Student: The target is the flagellar export chaperone FliS from Tatumella: MKSMTGANAYATISVESAVLSASQSQLTTLLFEGALNALAQARLYIDDGNIKGKGPALSRAMNIIENGLKGPLLEWREDPLAAQLISLYDYMVFRLLQASLHNDAAAVSEAERLLKDITSGWKQSLQLPSGQEGSL
The starting design is a 90-residue minibinder: MIEQIRAAIAYLEERLDRLANSEDISEEEFEREFDFIGDLIDVVFDLLEEMEEDDDEDDEEYEEEREELLEAARRLARRYNALRRLRRRR
How does it sit?

Tutor: Two binder helices lie against the target's helices. On the first, Q4, A8 and Y11 pack around target L27 and L30. On the second, L40, V43 and L47 cover target L30, L31, G34 and I64, while D42 and D46 form salt bridges with target R60. All structures and outcomes here are computed estimates, not measurements.

Student: Do Q4→E and F36→Y make it a weaker binder?

Tutor: Yes, far weaker in the prediction. Q4 packs against target Q26, T29 and L30, and F36 against target N63, N67 and G68. With an added charge and hydroxyl, no reliable pose emerges, and either replacement could be responsible.

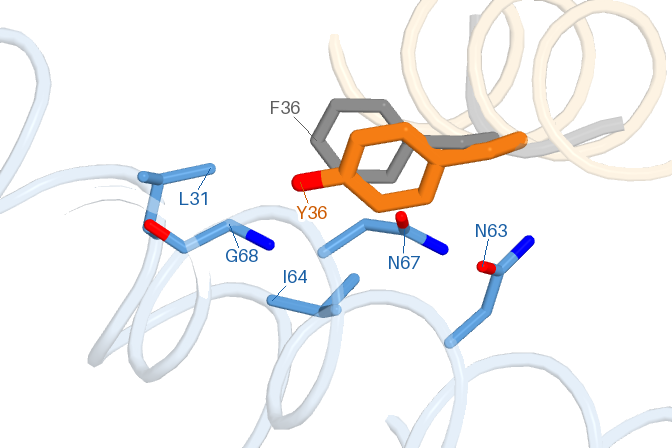
F36→Y overlaid on the earlier pose near target N63, N67 and G68, with the old side chain gray, the new one orange and target residues blue. Dashes in these pictures mark polar contacts in a single prediction; a bond that most other predictions lack is treated as absent in the text.

Student: After I5→M and Y11→L, how well does it bind?

Tutor: Probably much less well. I5 only grazes target L30, whereas Y11 rests on target L27. The mutant has no convincing placement, perhaps for want of the broad aromatic ring, though that replacement isn't isolated.

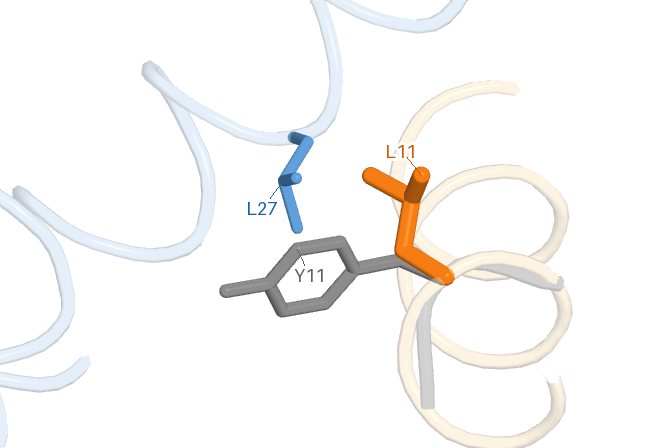
Y11→L overlaid on the earlier pose beside target L27.

Student: Describe the change in predicted affinity from A8→L.

Tutor: It falls sharply. A8 puts just a methyl group against target L30. Leucine leaves the pose uncertain, suggesting too little room for a larger side chain.

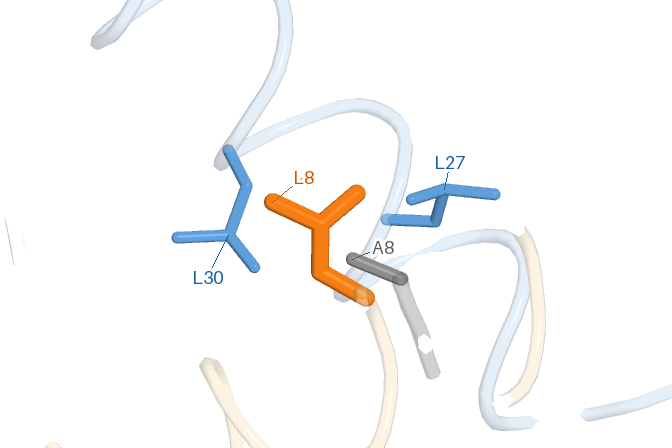
A8→L near target L27 and L30.

Student: Would D35→G with F36→Y weaken binding?

Tutor: Yes, it is predicted to. D35 brushes target N63, beside F36's contact patch, and the mutant has no dependable pose. Glycine can destabilize a helix, but the tyrosine could also be the cause.

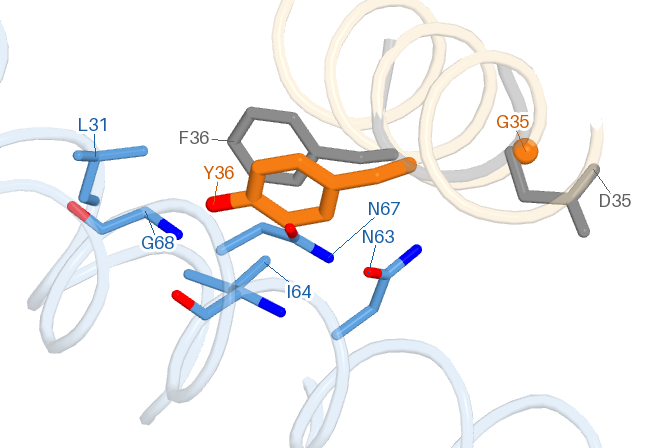
F36→Y and D35→G overlaid on the earlier pose near target N63, N67 and G68.

Student: How well does it bind after G38→S?

Tutor: Probably about as well as before. Neither glycine nor serine keeps steady contact with the target. The starting design remains the baseline, the best design so far.

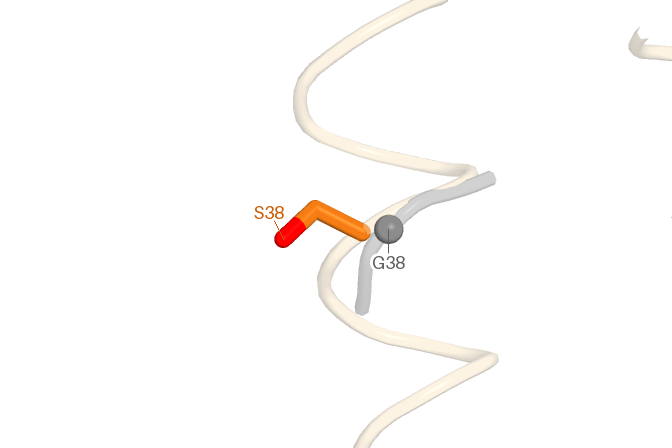
G38→S, with no target residue close enough to draw.

Student: What does L47→M do to predicted affinity?

Tutor: It rises, and this mutant becomes the baseline. Both side chains pack on target L30. Flexible methionine may fit that leucine more comfortably, although the contacts show no clear reason.

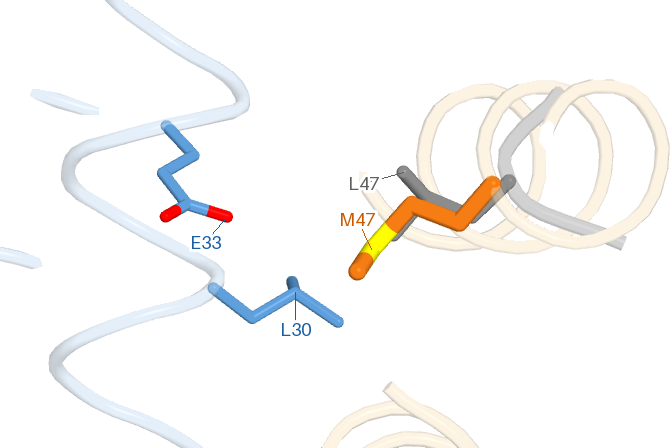
L47→M near target L30 and E33.

Student: Is the binder weaker with Q4→F?

Tutor: Yes, much weaker by prediction. Q4 now lies against target Q26 and L30, and phenylalanine gives no trustworthy pose. A rigid ring may be too bulky for this partly polar spot.

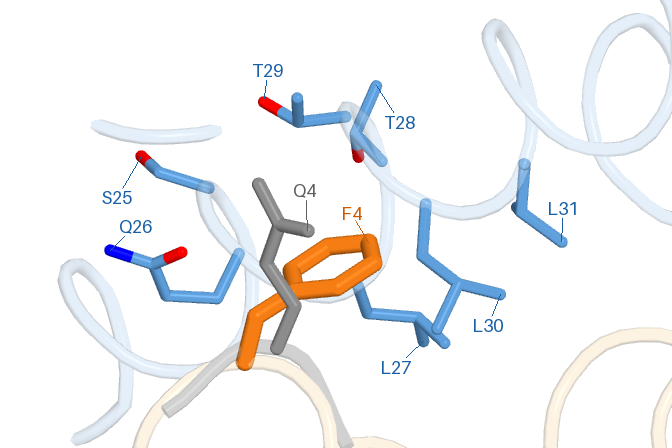
Q4→F overlaid on the earlier pose near target Q26, T29 and L30.

Student: How does it bind after A8→M and D42→Q?

Tutor: Probably far less well. A8 touches target L30 and D42 touches target R60, but the mutant's position is unresolved. Crowding at position 8 would fit the leucine result, though losing a negative charge beside the arginine may also matter.

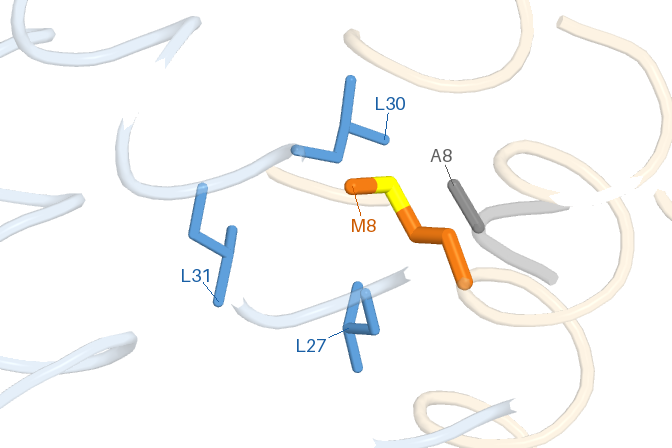
A8→M near target L27, L30 and L31.

Student: Describe the predicted effect of Q4→E with D39→A.

Tutor: Affinity drops steeply. Besides Q4's packing, the baseline has D39 lying against target R60 and hydrogen bonding to target N63. Alanine cannot make that side-chain bond, and no reliable pose appears, but the two effects can't be separated.

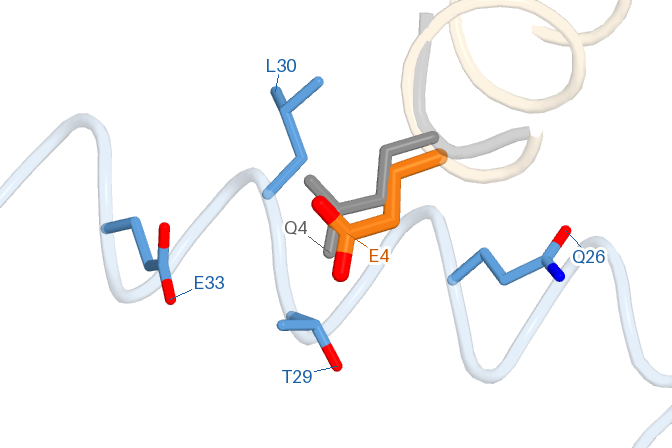
Q4→E near target Q26, T29, L30 and E33.

Student: Do M47→K and A82→E make it a weaker binder?

Tutor: Not weaker; stronger, the prediction says, so both join the baseline. Lysine's hydrocarbon stem keeps methionine's packing on target L30, while its charged tip adds a salt bridge to target E33. Position 82, on the binder's third helix, has no steady target contact either way. The bridge is the likelier explanation, though it isn't tested alone.

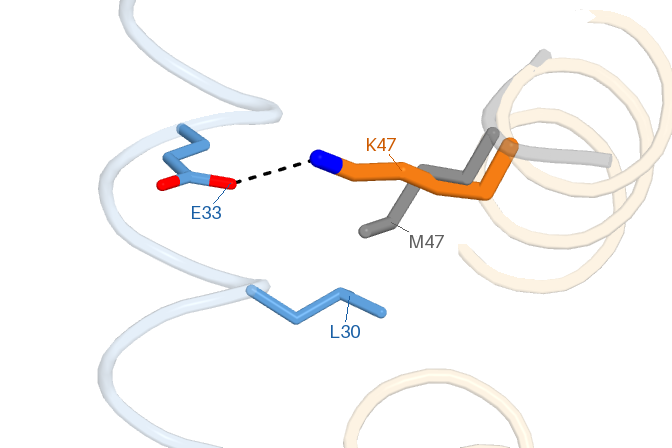
M47→K near target L30 and E33.

Student: After Q4→E and G38→S, how well does it bind?

Tutor: Probably much less well. Q4's packing on target Q26 and L30 gives way to an uncertain pose. G38 makes no steady contact, and serine there was neutral earlier, so suspicion falls on glutamate, whose charge may sit badly against the leucine.

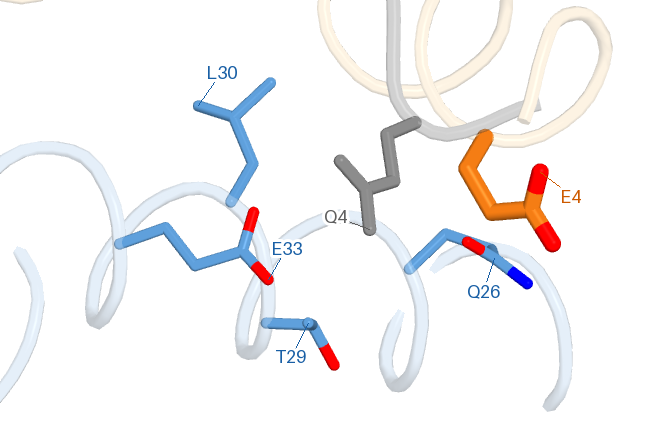
Q4→E overlaid on the earlier pose near target Q26, T29, L30 and E33.

Student: What happens to predicted affinity with D39→A alone?

Tutor: It falls a long way, with no convincing pose. This arrangement seems to rely on the aspartate's hydrogen bond to target N63 and its contact with positively charged target R60.

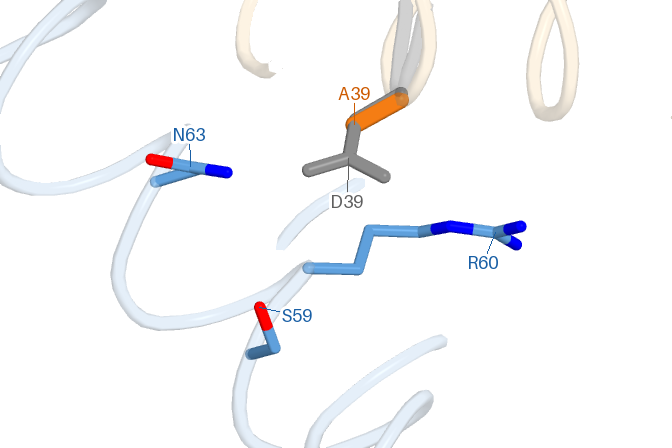
D39→A overlaid on the earlier pose near target R60 and N63.

Student: Would F36→I with D39→N weaken it?

Tutor: Yes, greatly, as modelled, and the binder finds no clear placement. Isoleucine removes the flat ring from target N63, N67 and G68. Asparagine can still hydrogen bond but offers target R60 no charge. Either loss might account for it.

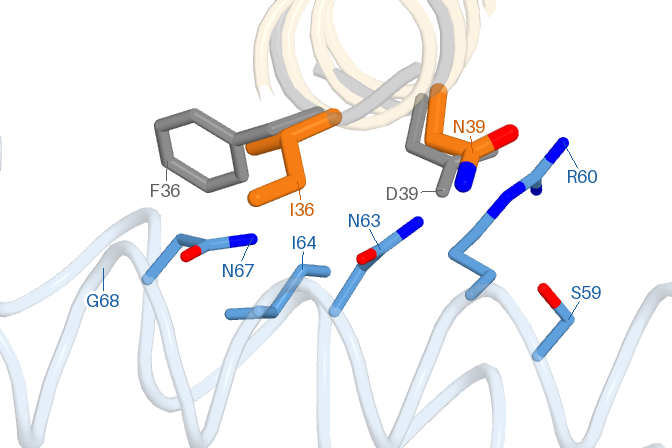
F36→I and D39→N overlaid on the earlier pose near target R60, N63, N67 and G68.

Student: How well does it bind after R32→H and F36→D?

Tutor: Probably far less well. R32 only skims target N67, while F36 packs there. The mutant adopts a different pose in which neither new residue steadily touches the target. Trading an aromatic surface for a small charged group is a plausible cause.

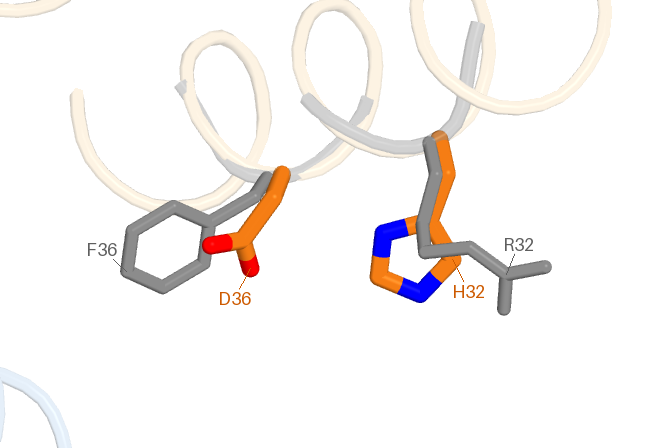
F36→D and R32→H, with the old binder overlaid on the new pose and no target residue close enough to draw.

Student: Describe the change in predicted affinity from F36→Y with D39→A.

Tutor: It rises, and both replacements enter the baseline. The pose shifts. Where F36 met target N63, N67 and G68, Y36 packs on target L31, G68 and P72. A39 gives up the aspartate's contacts with target R60 and N63 and settles against target N67. Binder Y11 gains target S23, R32 gains target G71, and R15 hydrogen bonds to target Q24. Meanwhile, binder E3 and Q4 leave target Q26, and A7 leaves target S23.

D39→A alone fares badly, as does F36→Y with other partners, so they appear to cooperate. Perhaps alanine releases the old polar anchor while tyrosine supports the new position.

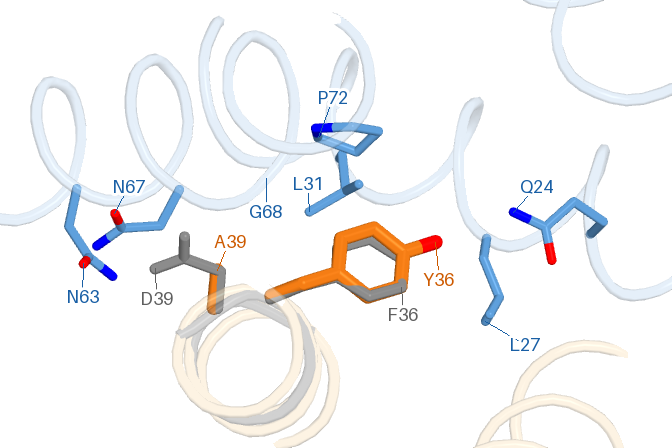
F36→Y and D39→A near target L31, N67, G68 and P72, with the old binder overlaid on the new pose.

Student: Do G38→S and E50→Q make it weaker?

Tutor: Yes, weaker in the prediction. S38 now grazes target N63, while Q50 loses the glutamate's faint touch on target N37. Binder D42 gains a hydrogen bond to target N63 and V43 reaches target L31, but R15's bond to target Q24 disappears, which may outweigh those gains.

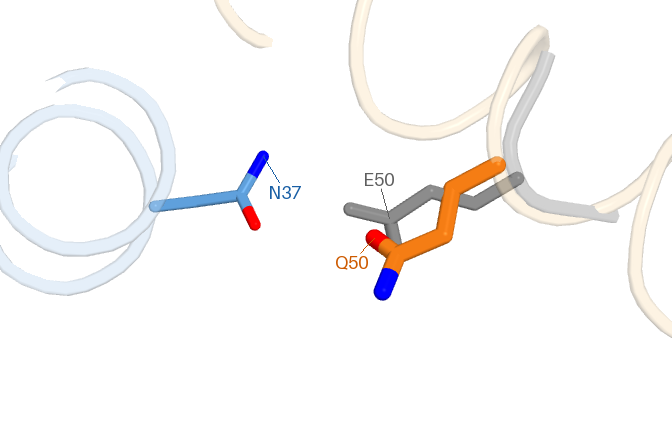
E50→Q near target N37.

Student: After V43→M, how well does it bind?

Tutor: Probably much less well. Valine nestles among target L30, G34 and I64, where the glycine allows a close approach. Methionine yields no dependable pose, possibly because it overfills that hollow.

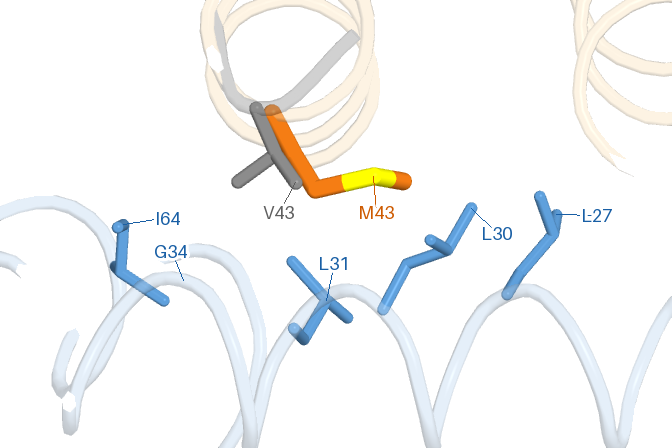
V43→M overlaid on the earlier pose near target L30, G34 and I64.

Student: How does predicted affinity respond to G38→S with L83→I?

Tutor: It falls. Neither position steadily touches the target before or after, so direct contacts don't explain it. Binder Y11 picks up target L20, but R15 again loses target Q24. Serine at 38, harmless in the earlier pose, may disturb this one, though it isn't isolated here.

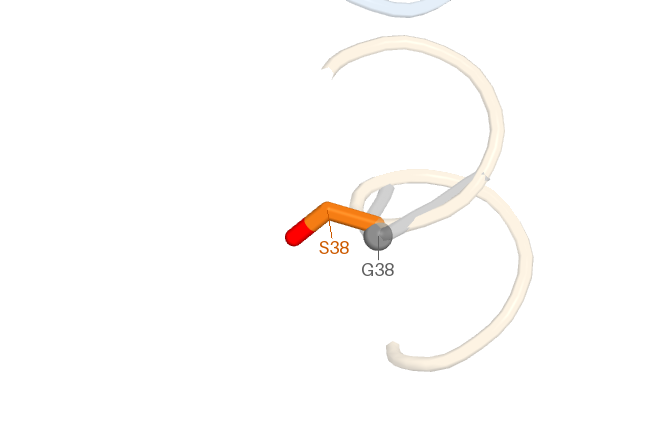
G38→S, with no target residue near enough to show.

Student: Does D35→M make it a weaker binder?

Tutor: Not weaker, just about equivalent by prediction, so the baseline stays. Both side chains pack on target N67, suggesting that this contact doesn't need a charge.

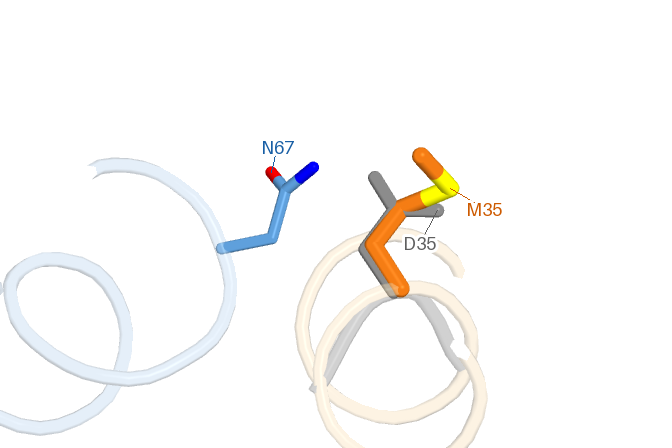
D35→M beside target N67.

Student: Which design comes out best overall?

Tutor: The one carrying F36→Y, D39→A, L47→K and A82→E, predicted to bind far better than the start, with a confidently modelled interface: MIEQIRAAIAYLEERLDRLANSEDISEEEFEREFDYIGALIDVVFDKLEEMEEDDDEDDEEYEEEREELLEAARRLARRYNELRRLRRRR

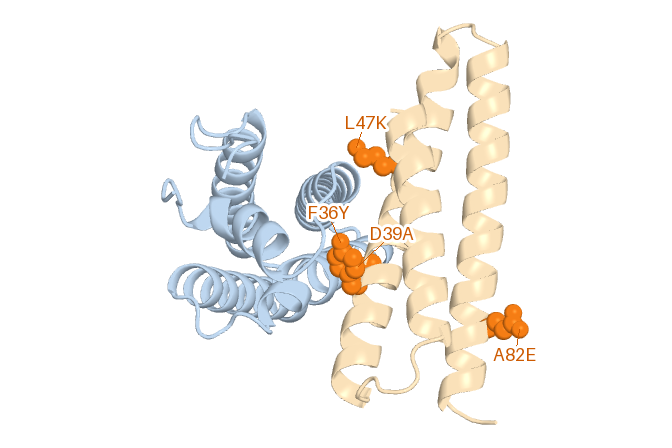
The whole final complex, with the target pale blue, the binder pale orange and side chains that differ from the start as orange spheres.

Student: So what does this target want from a binder?

Tutor: The predictions favor a snug hydrophobic center. Binder L40 covers target L27 and L31, and compact V43 fits against target L30, G34 and I64. Aromatic residues flank it: Y11 on target S23 and L27, and Y36 on target L31, G68 and P72, paired with small A39 against target N67.

Around the edge, they favor matched polar partners. Binder Y11 and R15 hydrogen bond to target Q24, D46 pairs with target R60, and K47 pairs with target E33 while packing on target L30. Binder R32 packs on target G71 and L74, despite a like charge nearby at target R77, and position 35 accepts aspartate or methionine.

They disfavor methionine at binder position 43, alanine at 39 without tyrosine at 36, and possibly serine at 38. In the earlier pose, they also disfavor bulk at 8 and glutamate or phenylalanine at 4. Above all, they favor treating positions 36 and 39 as a pair.